The target was a LysR family regulatory helix-turn-helix protein from Acinetobacter bohemicus.

Target sequence: MQLNALRYFVMVATTGSFAATAKHFQVPPSSVSRFISGLEQEIGQQLFYRNTRSVRLTEIGENTMSKLGMYLILLISLTSRLQVRVLV

Starting nanobody, numbered sequentially along the chain: EVQLVESGGGLVQPGGSLRLSCAASGRGAIFIFMGWFRQAPGQEREFVALIRLRSGSADYSDSAKGRFTISRDNAKNTVYLQMNSLKPEDTGVYFCAALVFTEEIELYWGQGTQVTVSS

Here is the predicted structure of the unmutated complex.
């Protein structure tokens, strides 16, 4: 699994745009799509619906974002006395 | 330079209400989640509420469910915590937290706002 695939997933899910994500990371849009597809293949589940006019998360995609939120809550609970930089 | 500025804390009687605000700023920053945590004297900081900014999807602690509502105003980069039916147990410093894309994914905290529920 490539580390950039998770970053691309989170940014697409947050911005709603593959193009905006590609611009943010200064990569071709095809790279964003390819890395996310590779992540989907590794987990055996789709994170975004295909063939839609807008960027839409699947139920698994929504659950993945929710798990990230819960993971942050856990990290914050473990490190509440200190400011934490979460690197992905 | 991401900044989170809390406001709206104060002294209120049991059963009362307060609305906390957290104004977020940061050039080039993309805010993913924002939320509220609180800390009573001598206690660890505890989760209160979290909102995913794009969807508006919210999660609450058991103590907050049914009494507190987190909401967002994306035009103002501000989240709110409406706190109703306040109890003395809700007393503490309330901190805003944000998970943010800058060059990487980072967690930021505000300075906190005091909430005191006392007769």
């Amino acid at each position: 699994m490539q580390l950039n695939a998770l970053r691309y997933f989170v940014m697409v899910a947050t911005t709603g745009s593959f193009a905006a994500t590609a611009k943010h990371f200064q990569v071709p849009p095809s790279s964003v799509s390819r890395f996310i597809s590779g992540l989907e293949q590794e987990i055996g589940q789709q994170l975004f619906y295909r063939n839609t006019r807008s960027v839409r998360l699947t139920e698994i995609g929504e659950n993945t974002m929710s798990k990230l939120g819960m993971y942050l809550i856990l990290l914050i609970s473990l490190t509440s006395r200190l400011q934490v930089r979460v690197l992905v | 330079e991401v900044q989170l500025v809390e406001s709206g804390g104060g002294l209120v009687q049991p059963g009362g209400s307060l609305r906390l605000s957290c104004a977020a700023s940061g050039r080039g920053a993309i805010f993913i989640f924002m939320g509220w945590f609180r800390q009573a004297p001598g206690q660890e900081r505890e989760f209160v509420a979290l909102i995913r900014l794009r969807s508006g999807s919210a999660d609450y602690s058991d103590s907050a469910k049914g009494r507190f509502t987190i909401s967002r105003d994306n035009a103002k980069n501000t989240v709110y915590l409406q706190m109703n039916s306040l109890k003395p147990e809700d007393t503490g410093v309330y901190f805003c937290a944000a998970l943010v894309f800058t060059e990487e994914i980072e967690l930021y905290w505000g300075q906190g706002t005091q909430v005191t529920v006392s007769s």

Every structure and outcome described here came from a computational model, and none from an experiment.

## Mutant 1: positions 107 and 108

The CDR3 pair p.Leu107Val + p.Tyr108Phe was predicted to diminish binding relative to the starting nanobody. One mutation shortened an aliphatic side chain, and the other removed a ring hydroxyl. Neither design could be placed reliably on the target, so contacts offered no explanation. The starting sequence remained the reference, the design on which the next mutant was built.

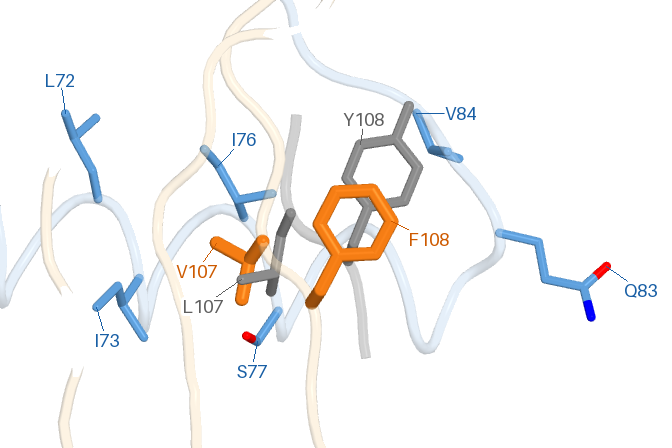
The site of p.Leu107Val + p.Tyr108Phe, with old side chains in gray, new ones in orange, and target residues including Leu72, Ile73 and Ile76 in blue. The close-ups each come from a single predicted structure, whose polar contacts are dashed; the text goes by what most predictions agree on, which may be fewer bonds.

## Mutant 2: positions 30 and 59

Together, p.Ile30Val + p.Asp59Gln were predicted to boost binding, and both entered the reference. A defined complex now emerged. In CDR1, Val30 lay against target Thr14, while Gln59 in CDR2 rested on target Ser66 and hydrogen-bonded to its backbone. A glutamine amide can donate a hydrogen bond where the shorter, charged aspartate cannot, although this mutant alone could not divide the credit between the mutations.

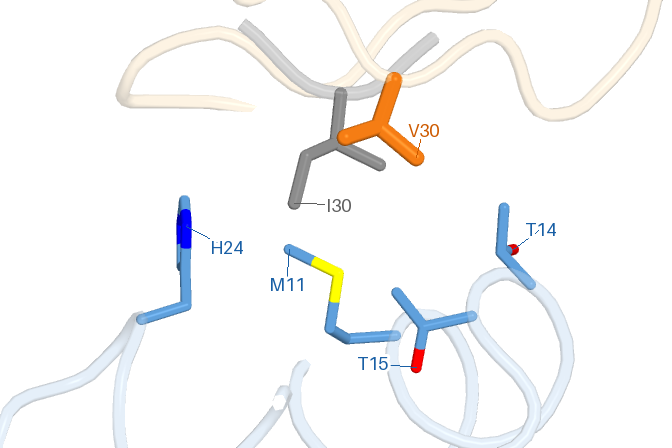
The p.Ile30Val mutation beside target Met11, Thr14, Thr15 and His24.

## Mutant 3: tyrosine at 33

The predicted effect of p.Phe33Tyr was negative. Phe33 in CDR1 had lain against target Met65 and Gly69, where the absence of a glycine side chain left room on the helix for a ring. Tyrosine kept the Gly69 contact and hydrogen-bonded to the Met65 backbone, and CDR3 gained polar links to the target's C-terminal end. However, binder Arg52 and Gln59 lost their bonds to the target backbone, and Leu50 left target Met70. Accommodating the hydroxyl may have cost more than it returned.

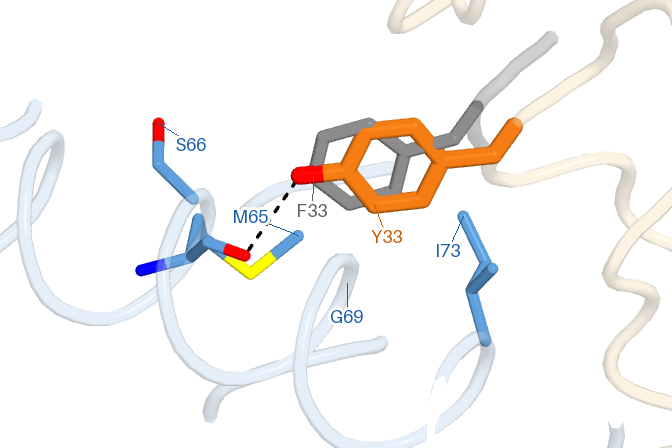
The p.Phe33Tyr mutation with target Met65, Ser66, Gly69 and Ile73.

## Mutant 4: glutamine at 33

With p.Phe33Gln, the nanobody was predicted to bind worse. In place of the ring's seat on target Met65 and Gly69, glutamine only grazed Ser66, Gly69 and Met70. Binder Arg52 and Arg54 also lost their hydrogen bonds to the target backbone. A flexible amide seemed a poor substitute for a flat, nonpolar face.

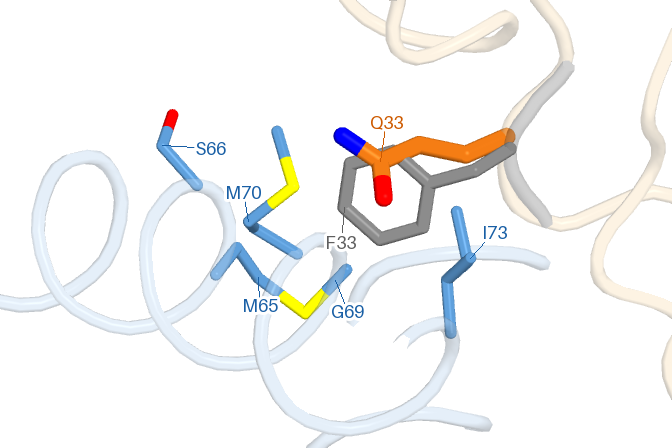
The p.Phe33Gln mutation near target Met65, Ser66, Gly69 and Met70.

## Mutant 5: position 31

The CDR1 mutation p.Phe31Tyr was computed to be favorable and was carried forward. Both rings made only glancing contact with target Thr14, so the interface did not explain the benefit of the added hydroxyl.

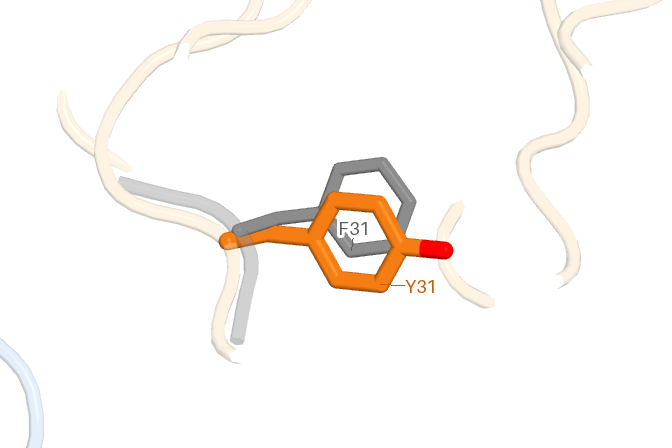
The p.Phe31Tyr mutation, with no target residue near enough to be drawn.

## Mutant 6: position 101

By the model, p.Phe101Ile made the nanobody much less likely to bind. Phe101 in CDR3 had nestled among target Arg7, Val10, Met11 and Phe25, whereas isoleucine reached only Met11. A new hydrogen bond from the binder's Thr102 backbone to target His24 did not compensate. Hydrophobicity alone appeared insufficient at a site that an aromatic ring could span.

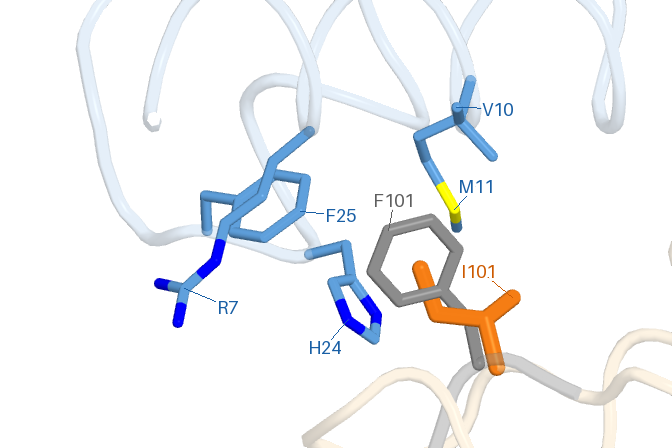
The p.Phe101Ile mutation among target Arg7, Val10, Met11, His24 and Phe25.

## Mutant 7: positions 30 and 107

The combination p.Val30Ile + p.Leu107Phe had a strongly negative predicted effect. Binder residue 30 exchanged target Thr14 for Met11 and Thr15. Leu107 had bridged target Ile73 and Ile76, but phenylalanine retained only Ile76. The nanobody shifted, losing the hydrogen bond from Gln59 and the contact of Leu99 with target Ile73. A bulky ring may have fitted poorly against this helix, though neither mutation was tested alone.

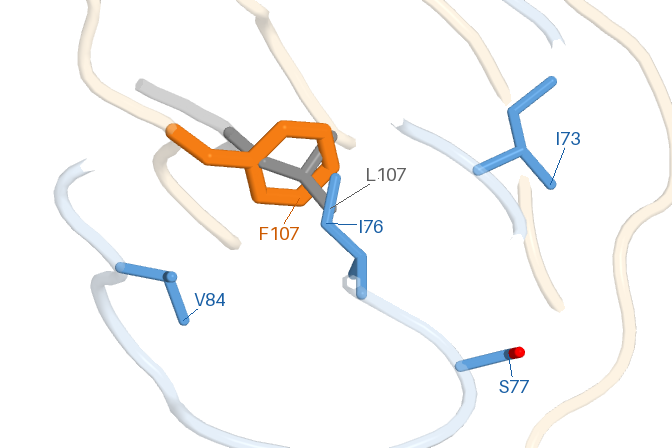
The p.Leu107Phe mutation with target Ile73, Ile76, Ser77 and Val84.

## Mutant 8: tyrosine at 33 in a new background

Introduced into the reference that now carried Tyr31, p.Phe33Tyr was computed to be highly unfavorable. Tyrosine again traded nonpolar contact with target Met65 for a bond to its backbone while staying on Gly69. Binder Gln59 again lost its hydrogen bond, and Leu99 parted from target Ile73, although the CDR3 backbone gained bonds to target His24 and Arg7. All the substitutions at position 33 thus suggested a preference for a wholly nonpolar ring.

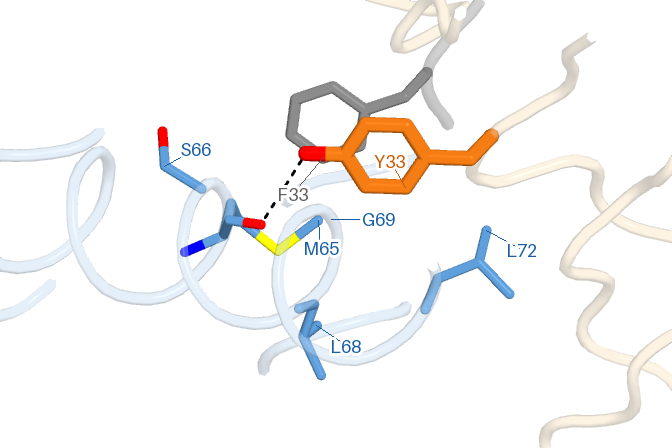
The p.Phe33Tyr mutation alongside target Met65, Ser66, Leu68, Gly69 and Leu72.

## Mutant 9: serine at 107

The single mutation p.Leu107Ser was predicted to diminish binding. Serine still touched target Ile76 but no longer reached Ile73, as might be expected of a small polar group facing aliphatic side chains. Distant contacts changed too: binder Phe101 lost target Val10 and gained His24, and binder Arg52 lost its bond to target Ala13.

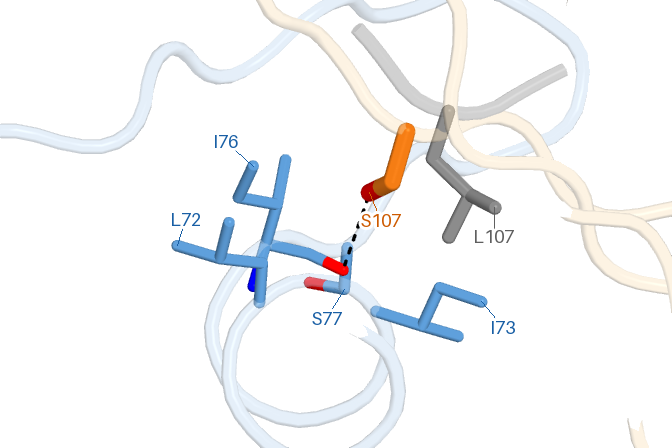
The p.Leu107Ser mutation near target Leu72, Ile73, Ile76 and Ser77.

## Mutant 10: positions 52 and 102

A nanobody bearing p.Arg52Ile + p.Thr102Leu was predicted to bind far worse, and it had no dependable placement on the target. Arg52 in CDR2 had formed a salt bridge with target Glu62, bonded to the Ala13 backbone and leaned on Met65. Binder Thr102 had merely brushed target His24. Because isoleucine offers neither charge nor a side-chain donor, loss of the arginine was the likelier cause, but the pairing left this unproven.

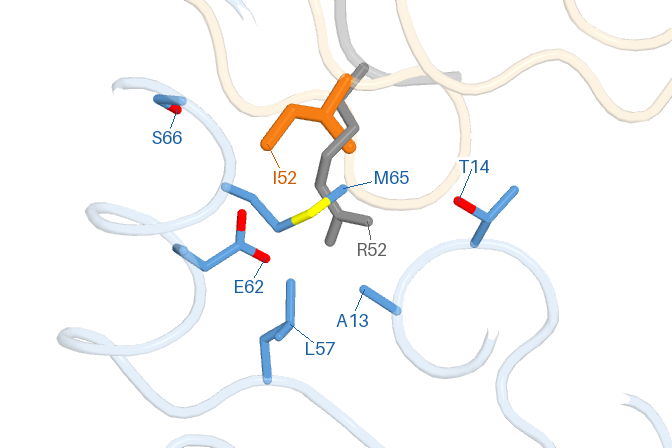
The p.Arg52Ile mutation with target residues including Ala13, Glu62 and Met65.

## Mutant 11: position 59

The reversion p.Gln59Asp was predicted to diminish binding sharply. Glutamine had bonded to the backbone of target Ser66, and with aspartate the model no longer settled on a complex. This isolated one mutation from mutant 2 and supported the importance of Gln59. Aspartate probably lacked both the reach and the donor needed to engage a backbone carbonyl.

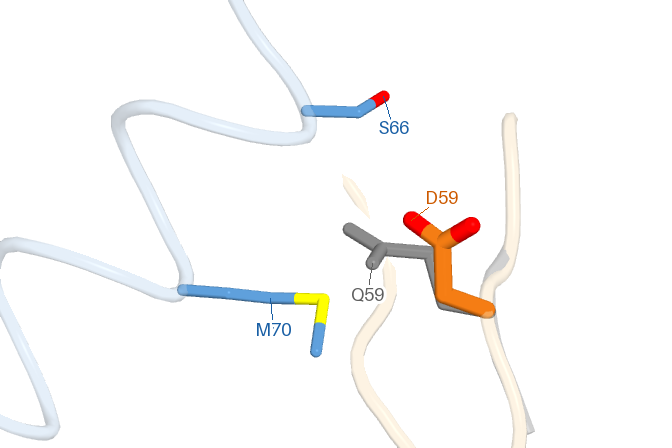
The p.Gln59Asp mutation beside target Ser66 and Met70.

## Mutant 12: position 99

For p.Leu99Ser, the predicted effect was negative. Leu99 in CDR3 had covered target Leu72 and Ile73, while serine scarcely reached Leu72. The nanobody moved, and its framework residues Phe37 and Phe47 left target Ile73 and Met70, respectively, as other contacts formed. The leucine plausibly helped to hold the binder in register along this hydrophobic helix.

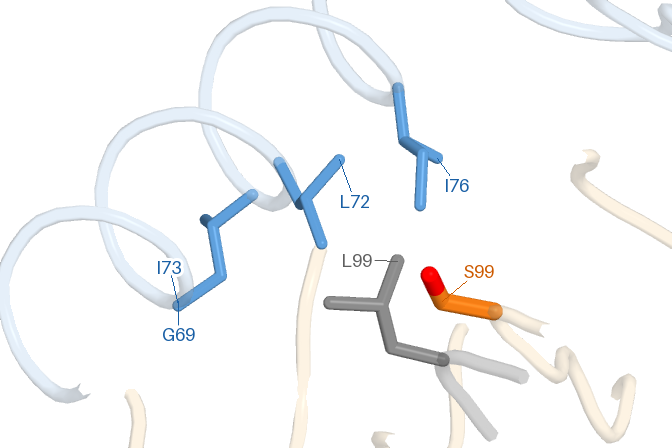
The p.Leu99Ser mutation with target Gly69, Leu72, Ile73 and Ile76.

## Mutant 13: position 50

The isomeric exchange p.Leu50Ile was computed to be unfavorable. Leu50 in CDR2 had contacted target Met70 and Ile73, and isoleucine kept only the latter. The binder shifted, and its Gln59 lost the bond to target Ser66. With size and hydrophobicity nearly unchanged, branching closer to the backbone was the likely difficulty.

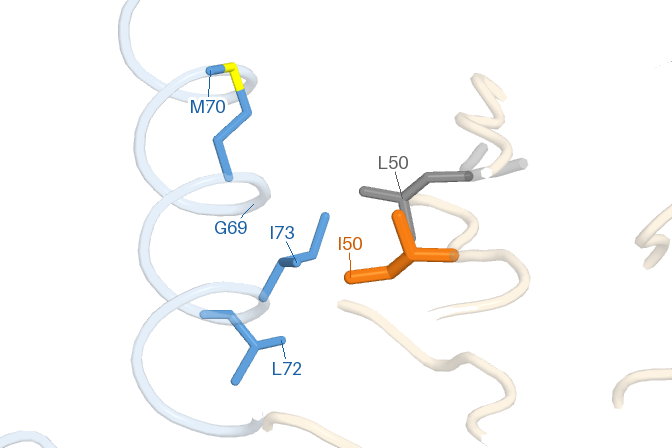
The p.Leu50Ile mutation near target Gly69, Met70, Leu72 and Ile73.

## Mutant 14: lysine at 54, phenylalanine at 107

The mutant p.Arg54Lys + p.Leu107Phe was far less likely to bind, by the model. In the reference, Arg54 of CDR2 lay across target Thr14 and Thr15 and bonded to the Thr15 backbone, while Leu107 met target Ile73 and Ile76. The mutant gave no trustworthy complex for comparison. Its shared mutation with mutant 7 cast suspicion on Phe107 without isolating it.

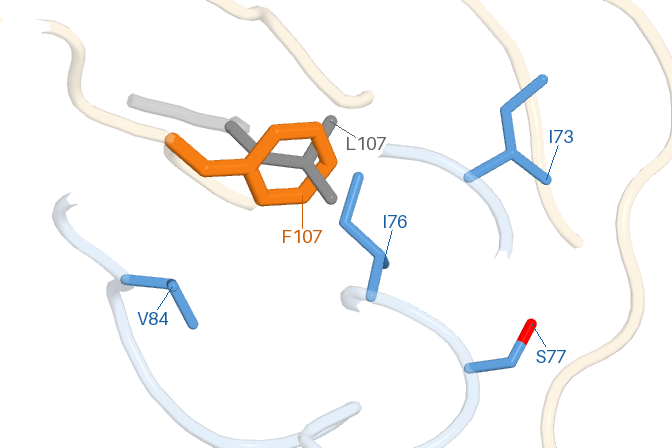
The p.Leu107Phe mutation alongside target Ile73, Ile76, Ser77 and Val84.

## Mutant 15: glutamine at 54, methionine at 107

Pairing p.Arg54Gln + p.Leu107Met was computed to be very unfavorable. Methionine preserved the contacts with target Ile73 and Ile76, but Gln54 lost the bond to target Thr15 and only skimmed Ala13 and Thr14. In CDR3, Glu104 lost its salt bridge to target Arg7, and Ile105 left target Leu72. Either mutation could have contributed, since methionine might have disturbed its loop while keeping its own partners.

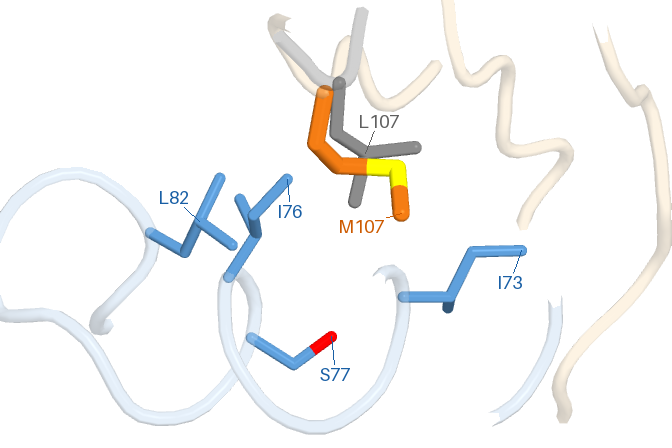
The p.Leu107Met mutation with target Ile73, Ile76, Ser77 and Leu82.

## Mutant 16: position 103

The CDR3 mutation p.Glu103Pro was predicted to boost binding and joined the reference. Glutamate had made only marginal contact with target Arg7, whereas the proline backbone accepted a hydrogen bond from target His24. Binder Ile105 gained target Val10, although Phe101 lost target Phe25. By restricting backbone rotation, proline may have steadied the loop in a suitable shape.

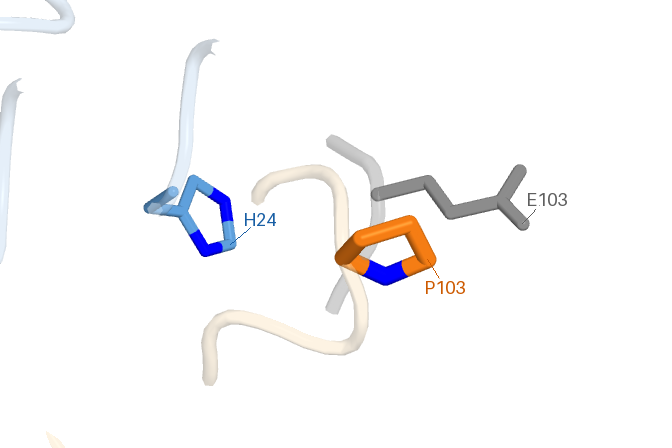
The p.Glu103Pro mutation beside target His24.

## Mutant 17: positions 30 and 102

With p.Val30Ile + p.Thr102Asp, the nanobody was predicted to bind better, and it became the reference. Val30 had by now only a light touch on target Thr14 and Thr15, while the larger isoleucine settled against Met11 and Thr15. Neither residue at binder position 102 held a lasting contact. Phe101 regained target Phe25, and Ile105 lost target Val10 and a backbone bond to Val88. Fuller packing at position 30 was a plausible cause, but an indirect effect of Asp102 could not be excluded.

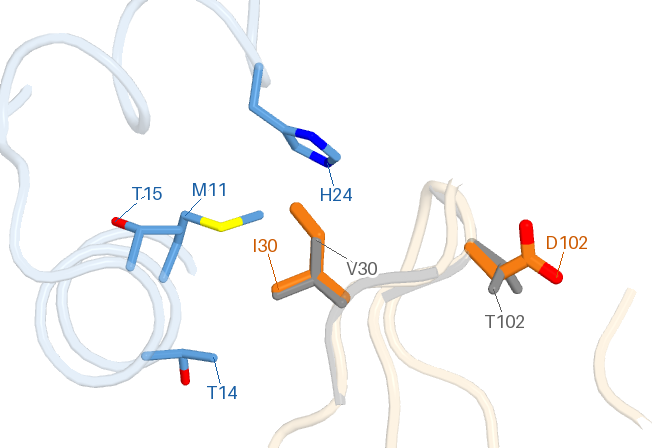
The p.Val30Ile + p.Thr102Asp mutations with target Met11, Thr14, Thr15 and His24.

## Mutant 18: lysine at 54

Alone, p.Arg54Lys was computed to be roughly neutral, and the reference was retained. Lysine lost arginine's bond to the target Thr15 backbone and lay only loosely near Ala13, Thr14 and Thr15. That bond therefore seemed dispensable in this background, at least with the positive charge preserved, which further implicated Phe107 in mutant 14.

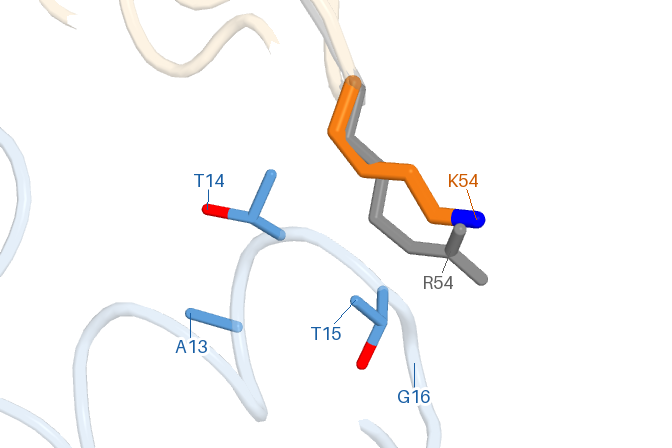
The p.Arg54Lys mutation near target Ala13, Thr14, Thr15 and Gly16.

## What the target favored

The best design was mutant 17, predicted to bind far better than the starting nanobody, through a confidently modelled interface. It carried p.Phe31Tyr + p.Asp59Gln + p.Thr102Asp + p.Glu103Pro, with position 30 restored to isoleucine.

Final sequence: EVQLVESGGGLVQPGGSLRLSCAASGRGAIYIFMGWFRQAPGQEREFVALIRLRSGSAQYSDSAKGRFTISRDNAKNTVYLQMNSLKPEDTGVYFCAALVFDPEIELYWGQGTQVTVSS

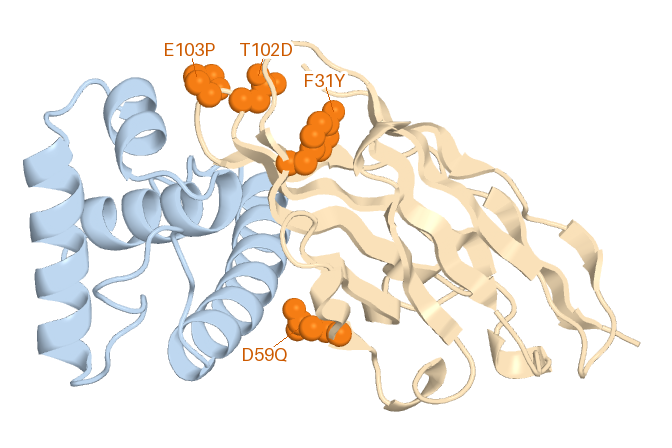
The whole final complex, with the target in pale blue, the binder in pale orange, and side chains that differ from the start as orange spheres.

The predictions favored closely fitted nonpolar side chains along the target helix from Met65 to Ile76. The binder supplied Phe33 over the target's Gly69 and leucines at 50, 99 and 107 around its Ile73, supported by framework Phe37 and Phe47. The target patch of Val10, Met11 and Phe25 favored a broad aromatic ring at binder position 101, with Ile30 and Ile32 nearby.

Around this core, the model favored polar groups able to reach the target backbone, most clearly binder Gln59 at target Ser66. Binder Arg52 engaged target Ala13 and Glu62, and binder Glu104 paired with target Arg7, though neither was tested alone. Binder position 54 accepted arginine or lysine, proline suited 103, and tyrosine was preferred at 31 for no evident reason.

The predictions argued against aspartate at 59, added polarity at 33, serine at 99 or 107, isoleucine at 50 or 101, and probably phenylalanine at 107. In these models, a new hydrogen bond did not reliably make up for disturbing the fit of the hydrophobic core.